Student: The target is a DUF2158 domain-containing protein from Bradyrhizobium, possibly a single domain of it: MDLKAGDVVMLKSGGQPLTVAEVKDNEVLCLWMGMEGELFRQTLPLAVLVQVEEDDEDDEDEDDDEE

The starting binder is this nanobody: QVQLQESGGGLVQAGGSLRLSCAASGTPSSPLYTGWYRQAPGKQREWVAGILSNGITVYADFVKGRFTISRDNAKNTVFLQMNSLKPEDTAVYYCNRFEYGVDPDGQPWGKGTQVTVSS

The predicted pose of the binder on its target:
């Protein structure tokens, strides 16, 4: 798993997504927003995270030709 | 509010074992992640092991099967069983936890528990 700032991750146990702010060694500074707009941050070990695929380029997205 | 207290450290010879405890007090909660970290003098704090709320356990590479993290939900306590200790394991050991709605800036690191491994 190759993370960089701006990537989206979540705990391997699931839950809400977190944004990567910084990766240093095997630790990741994660950001998330509270319900009142608070910015929270905490460092978590890389080993408990999975990347949420947003840049997968799953671009069978145009259904412009079948109709 | 939750406060964490580490205990179980001590002086042991290389090859020995210790069992560390991370006890939580104050308002009961169910953290999504609890982890053990360590810091030797003049070094940066480094991650050792973690346990997720669903029971998944993870370990830093240097552990190589020597440590086991576990949790006693009835007592809100997380343990680190450390076997086959080496002088390189000498450090102060800390625990920390993660919960979505808890501001980590208001949850400072505890005093830790000293582990000293002599050769």
């Amino acid at each position: 798993m190759d993370l960089k700032a701006g990537d989206v991750v979540m705990l391997k146990s699931g839950g809400q997504p977190l944004t990567v702010a910084e990766v240093k060694d095997n630790e990741v500074l994660c950001l998330w927003m509270g319900m009142e707009g608070e910015l929270f941050r905490q460092t978590l070990p890389l080993a408990v995270l999975v990347q949420v695929e947003e840049d997968d380029e799953d671009d069978e997205d145009e259904d412009d030709d079948e109709e | 509010q939750v406060q964490l207290q580490e205990s179980g450290g001590g002086l042991v010879q290389a090859g020995g074992s210790l069992r560390l405890s991370c006890a939580a007090s104050g308002t009961p909660s169910s953290p999504l992640y609890t982890g053990w970290y360590r810091q030797a003098p003049g070094k940066q704090r480094e991650w050792v092991a973690g346990i997720l709320s669903n029971g998944i356990t993870v370990y830093a590479d240097f552990v190589k099967g020597r440590f086991t993290i576990s949790r006693d939900n009835a007592k809100n306590t997380v343990f680190l069983q450390m076997n086959s200790l080496k002088p390189e394991d000498t450090a102060v050991y800390y625990c920390n936890r993660f919960e979505y709605g808890v501001d980590p800036d208001g949850q400072p690191w505890g005093k830790g528990t000293q582990v000293t491994v002599s050769s």

How does it sit?

Tutor: The structures and all effects on binding are computed predictions, not measurements. Numbering runs sequentially along each chain, without an antibody scheme.

In the binder's CDR1, L32 meets target L11, and Y33 lies on target L44, P45 and V48. Framework W47 covers target P45 and A47. In CDR2, L52 rests against target K12, S13 and V48, with binder N54, I56 and V58 making contacts nearby. In CDR3, F98 nestles among target L11, L18, W32, Q42 and L44. Binder R97 and P104 meet target Q42, Y100 meets target Q16, and D103 meets target F40.

Student: Tell me plainly whether Y33T, I56D and V58F together help or harm binding.

Tutor: They harm predicted binding greatly. The mutant has no reliable pose, so its contacts are unknown. Threonine may be too small to replace the ring over target L44, P45 and V48, but the other replacements could also matter.

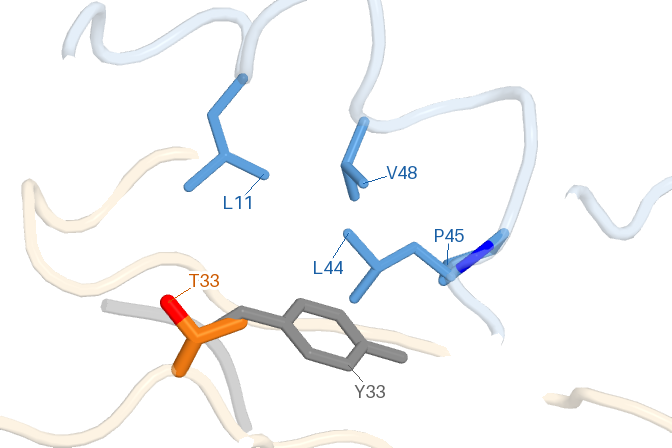
Y33T laid onto the earlier pose, with the old side chain gray, the new one orange, and target L11, L44, P45 and V48 blue. Each close-up shows one of several predicted models, with close polar atoms joined by dashes; the description keeps to bonds found in a majority of the models.

Student: Any binding benefit from S53D with P104E?

Tutor: Yes, a predicted benefit, and both carry forward in the running best. S53 only grazes target S13, whereas D53 hydrogen-bonds to it. E104 keeps proline's contact with target Q42 and adds hydrogen bonds to target T43 and the backbone of target R41. Unlike proline, glutamate has a backbone NH, which may help it pair with that strand. Neither replacement can be credited alone.

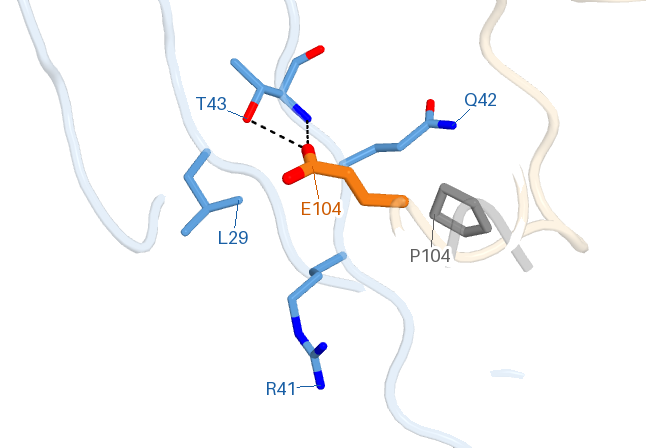
P104E beside target R41, Q42 and T43.

Student: Is the version with S30G and D53P a better binder than the running best?

Tutor: No, it's predicted to be poorer. Binder position 30 makes no lasting contact either way, but proline gives up the hydrogen bond to target S13, a plausible cost. Target L11 also trades binder L32 for L52.

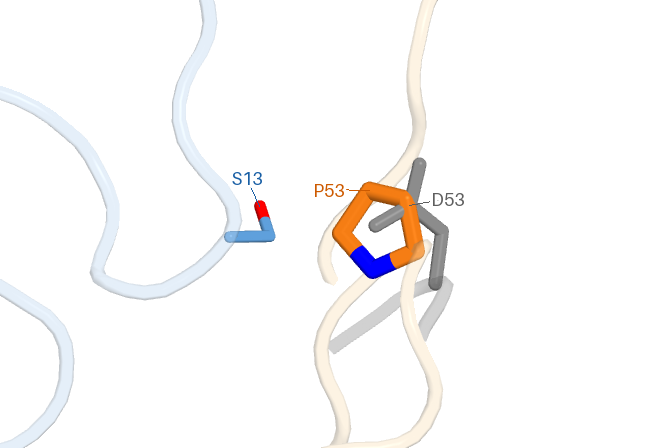
D53P beside target S13.

Student: Do Y33H, E99L and Y100F help or harm?

Tutor: They do great harm in the prediction, and no dependable pose emerges. E99 hardly touches the target, so altering Y33 on its nonpolar patch, or Y100 on target Q16 and W32, seems the likelier cause.

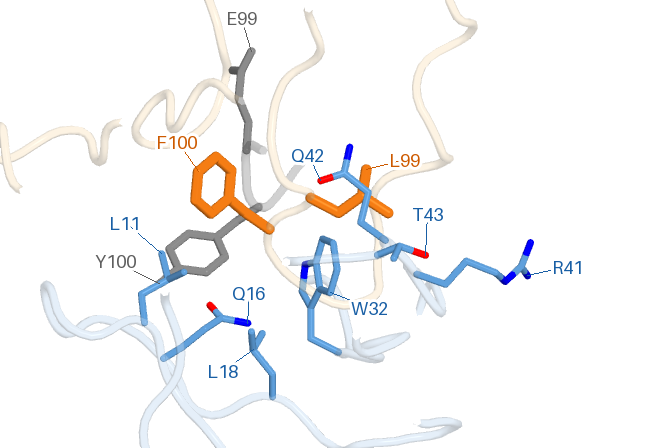
Y100F and E99L laid onto the earlier pose, near target Q16, W32 and Q42.

Student: Any benefit from Y33V, R97Q and D103M?

Tutor: None. They're a major predicted liability, leaving the binder's placement uncertain. The Y33 ring goes, as does the charge D103 pairs with target R41. R97 bonds to target Q42 through its backbone, which glutamine could in principle do too.

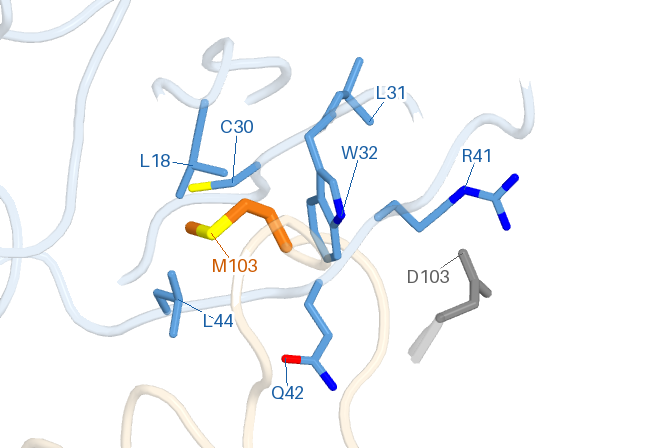
D103M laid onto the earlier pose, near target W32, R41 and Q42.

Student: Does the mutant with V58L and Y100R bind better than the running best?

Tutor: No, its modelled binding is poorer. Binder position 58 shifts from target A47 to target K12 and V48. R100 still engages target Q16 but loses tyrosine's packing and backbone hydrogen bond with target W32. Either change could be responsible.

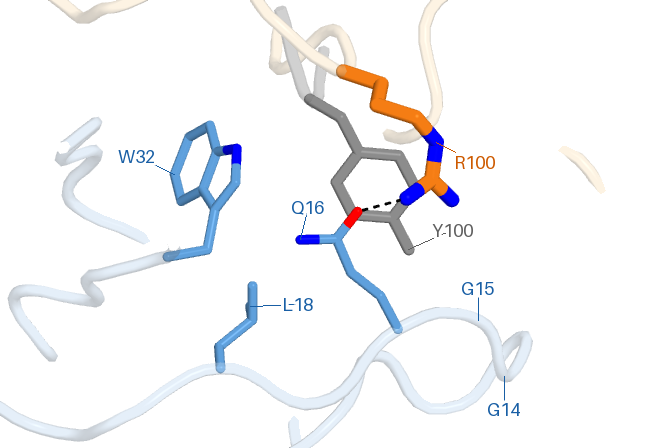
Y100R near target G15, Q16 and W32.

Student: Plainly, do G101P and V102L help or harm?

Tutor: They harm predicted binding. L102 sits more firmly on target W32 than valine does, but binder Y100 stops packing there, and I56 leaves target K12. Proline also loses glycine's faint touch on target F40 and may bend the loop unfavorably.

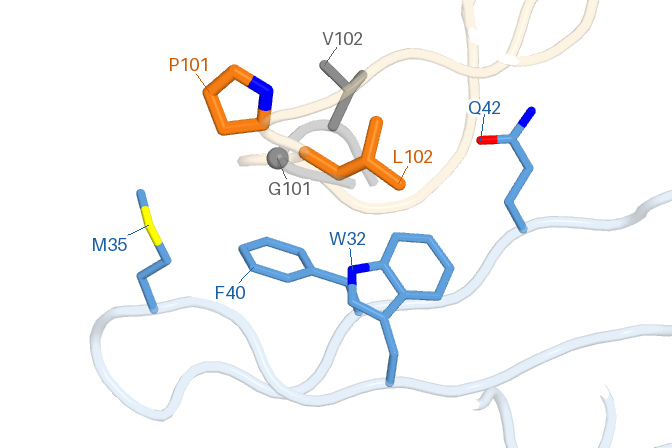
V102L and G101P near target W32, F40 and Q42.

Student: Is anything gained from L52R, E104S and D105E?

Tutor: No, predicted binding is far worse, with no trustworthy pose. Arginine puts a long, charged side chain where leucine fits against target K12, S13 and V48. The other replacements may disturb E104's hydrogen bonds and D105's salt bridge to target R41.

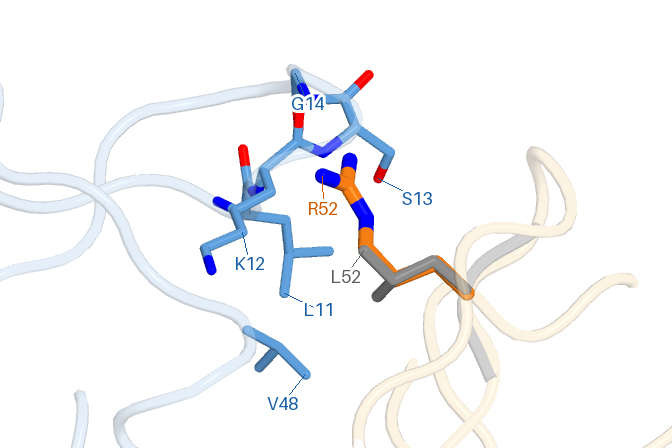
L52R laid onto the earlier pose, near target K12, S13 and V48.

Student: Would F98W with E99M make a better binder?

Tutor: No, a poorer one is predicted. W98 reaches the same target residues as phenylalanine, and M99 stays peripheral, but binder L32 loses target L11. The larger ring may crowd the site, though the contacts don't establish that.

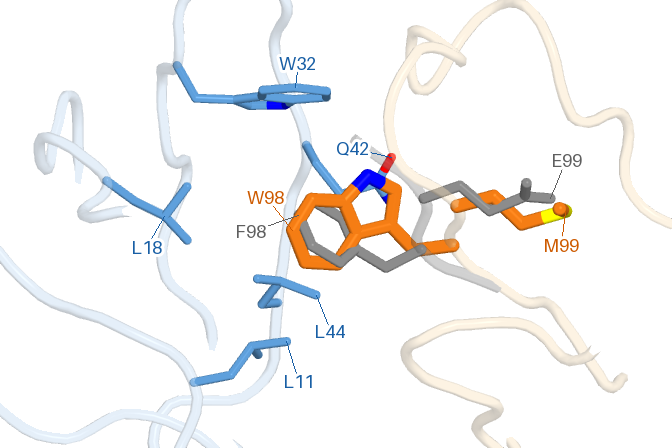
F98W and E99M with target L11, L18, W32, Q42 and L44.

Student: Tell me whether Y100T, V102L and D103F help or harm.

Tutor: Neither, really, in the prediction, so the running best stays. T100 still lies against target Q16 and W32 without the hydrogen bonds, L102 remains marginal, and F103 gives up the salt bridge to target R41. New contacts may compensate: binder E104 meets target F40, and binder G106 pairs backbones with target R41.

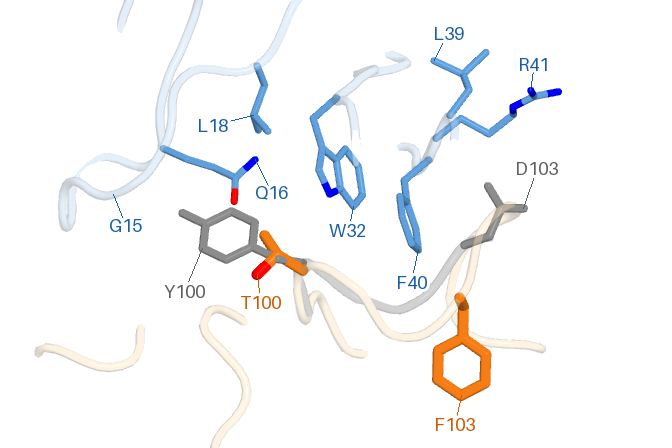
Y100T and D103F near target Q16, W32, F40 and R41.

Student: Any binding benefit from Y33R, G101L and D105N?

Tutor: None. They're a severe predicted liability, and the pose is unresolved. Arginine brings charge to the nonpolar patch under Y33, while asparagine cannot keep D105's salt bridge to target R41. The effect of G101L can't be separated out.

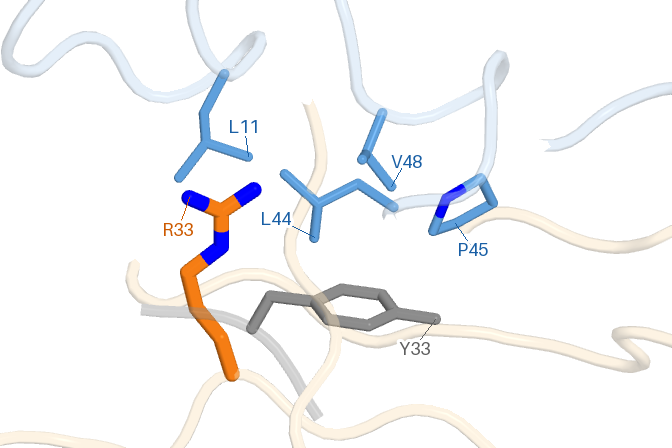
Y33R laid onto the earlier pose, near target L44, P45 and V48.

Student: Is the version with L32I, Y33F and D53Y better than the running best?

Tutor: No, it's expected to bind less well. I32 keeps target L11, and F33 keeps target P45 and V48 but loses target L44. Y53 drops the hydrogen bond to target S13. Those losses may outweigh binder V58's new contact with target V48.

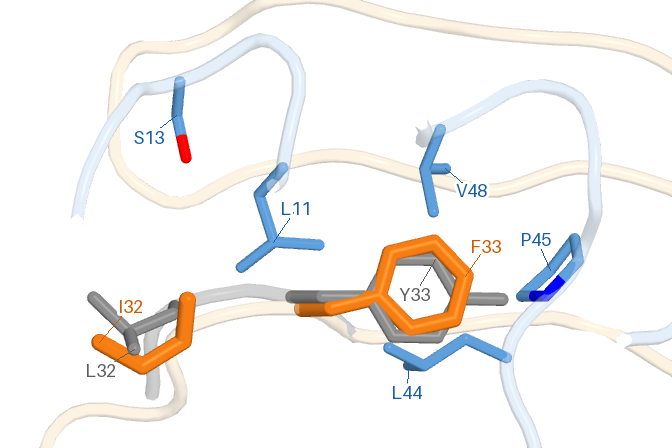
Y33F and L32I near target L11, L44, P45 and V48.

Student: Do F98H, D103Q and E104S help or harm?

Tutor: They harm computed binding. H98 gains a hydrogen bond to target Q42 but loses target L11 and L18, perhaps because it is smaller and more polar. Q103 and S104 also let go of the target strand around R41, so the cost may be shared.

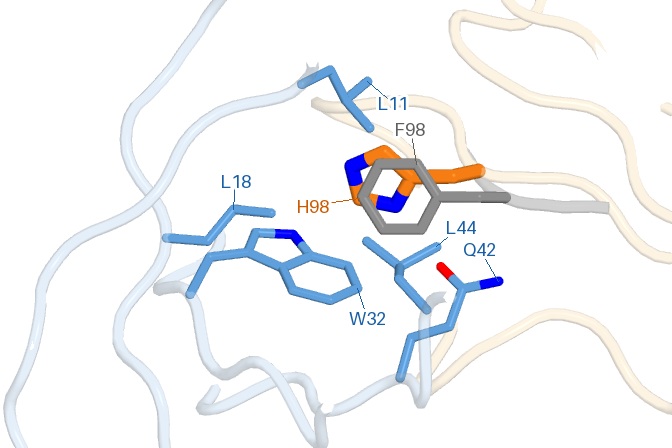
F98H with target L11, L18, W32, Q42 and L44.

Student: Any benefit from L52A with Y100W?

Tutor: None. The predicted loss is large, and the binder has no convincing placement. Alanine may leave a gap against target K12, S13 and V48, or tryptophan may fit poorly where tyrosine meets target Q16 and W32.

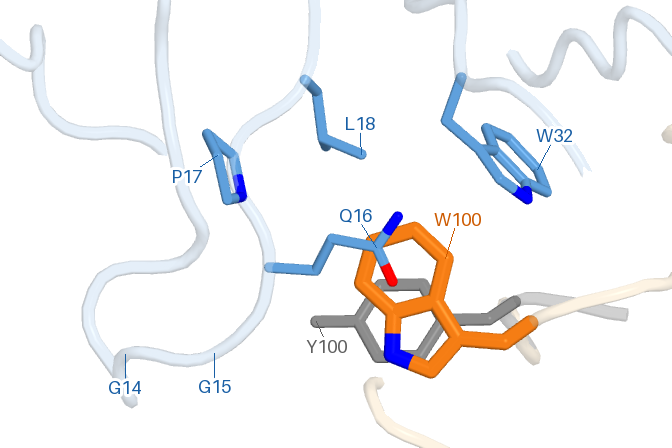
Y100W near target G15, Q16 and W32.

Student: Does the mutant with L32Y and L52S beat the running best?

Tutor: No, it's predicted to be far poorer, with no reliable pose. Tyrosine adds bulk beside target L11, and serine removes most of L52's nonpolar surface. Leucine's shape may matter at binder position 52, although these mutants never change it alone.

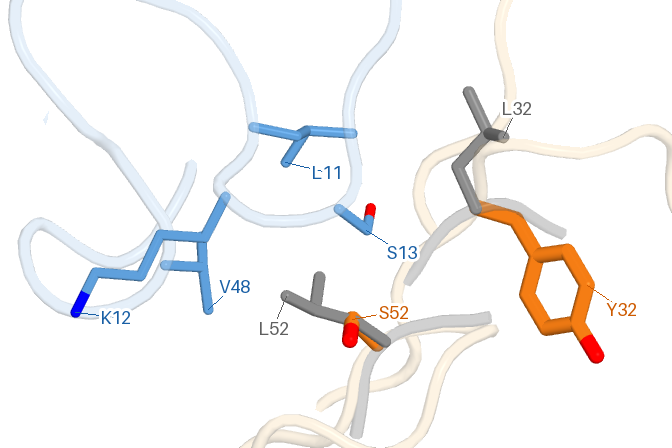
L52S and L32Y near target L11, K12, S13 and V48.

Student: Plainly, do F98M and E99F help or harm?

Tutor: Neither: predicted binding is about level, and they aren't kept. M98 holds phenylalanine's contacts except target L11, which binder L32 also loses. F99 merely brushes target W32. Flexible, nonpolar methionine seems a workable substitute here.

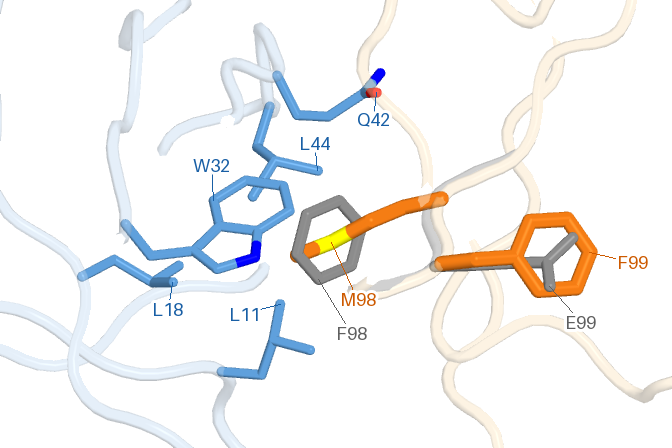
F98M and E99F with target L11, L18, W32, Q42 and L44.

Student: Any gain from D53G, V102L and D103N?

Tutor: None. They're a predicted liability. G53 loses the hydrogen bond to target S13, and N103 keeps its bond to the backbone of target R41 without the salt bridge. L102 stays marginal, while binder Y100 stops packing against target W32. Any of these losses could contribute.

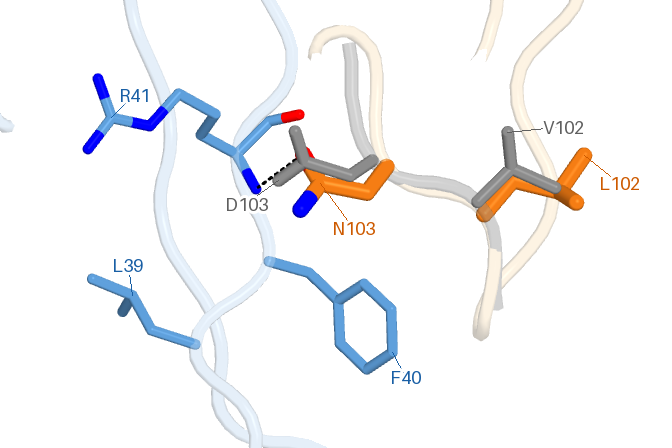
D103N and V102L near target L39, F40 and R41.

Student: Is the version with D53P, R97K and F98Y a better binder?

Tutor: No, it's a far poorer one in the prediction. P53 loses the hydrogen bond to target S13, and K97 the backbone bond to target Q42. Y98 loses target L18, perhaps because its hydroxyl suits that nonpolar site badly, and binder L32 leaves target L11.

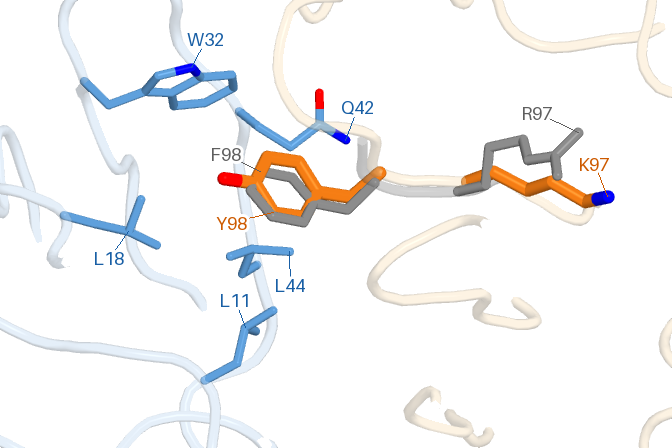
F98Y and R97K with target L11, L18, W32, Q42 and L44.

Student: Tell me whether S30I, G101W and D103Y help or harm.

Tutor: They help predicted binding, and all three join the running best. Where glycine only grazes target F40, W101 lies against target Q16, W32 and F40 and hydrogen-bonds to the backbone of target M33. Binder Y100 also gains target G15. I30 makes no lasting contact, Y103 surrenders the bonds to target R41, and binder E104 comes against the like-charged target E38. Tryptophan's broad surface plausibly outweighs those costs, though no mutant isolates it.

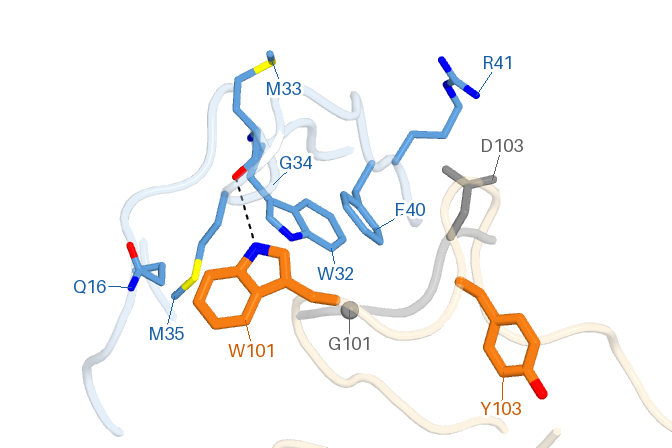
G101W and D103Y near target Q16, W32, M33, F40 and R41.

Student: Which design is best overall?

Tutor: The one carrying S30I, S53D, G101W, D103Y and P104E: QVQLQESGGGLVQAGGSLRLSCAASGTPSIPLYTGWYRQAPGKQREWVAGILDNGITVYADFVKGRFTISRDNAKNTVFLQMNSLKPEDTAVYYCNRFEYWVYEDGQPWGKGTQVTVSS

Its predicted binding is far better than the starting design's, with moderate confidence in the interface.

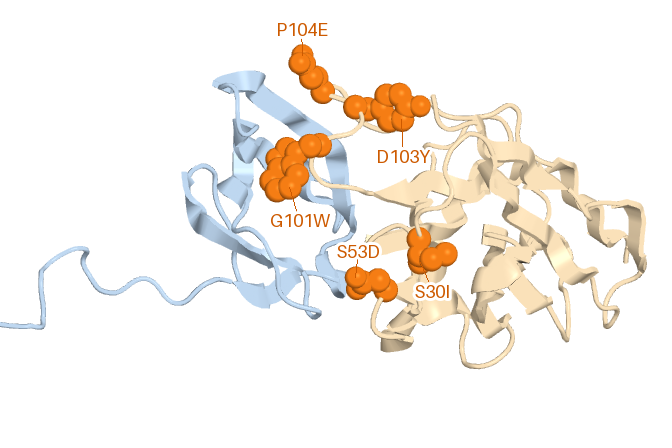
The whole final complex, with the target pale blue, the binder pale orange, and side chains that differ from the start as orange spheres.

Student: What does this target want from a binder?

Tutor: The predictions favor well-fitted nonpolar contact: binder Y33 over target L44, P45 and V48, binder L52 against target K12, S13 and V48, and phenylalanine, or perhaps methionine, at binder position 98 among target L18, W32 and L44. They also favor extending that surface with binder W101 across target Q16, W32 and F40, alongside binder Y100.

Around it, they favor a hydrogen-bonding side chain such as binder D53 for target S13, and backbone bonds from binder R97, E104 and G106 to the target strand at R41 and Q42. Binder D105 supplies a salt bridge to target R41, while the one from binder position 103 appears dispensable.

They argue against small or charged residues at binder positions 33 and 52, larger or more polar rings at 98, and proline at 53 or 101. Every mutant combines replacements, so each of these preferences remains an inference.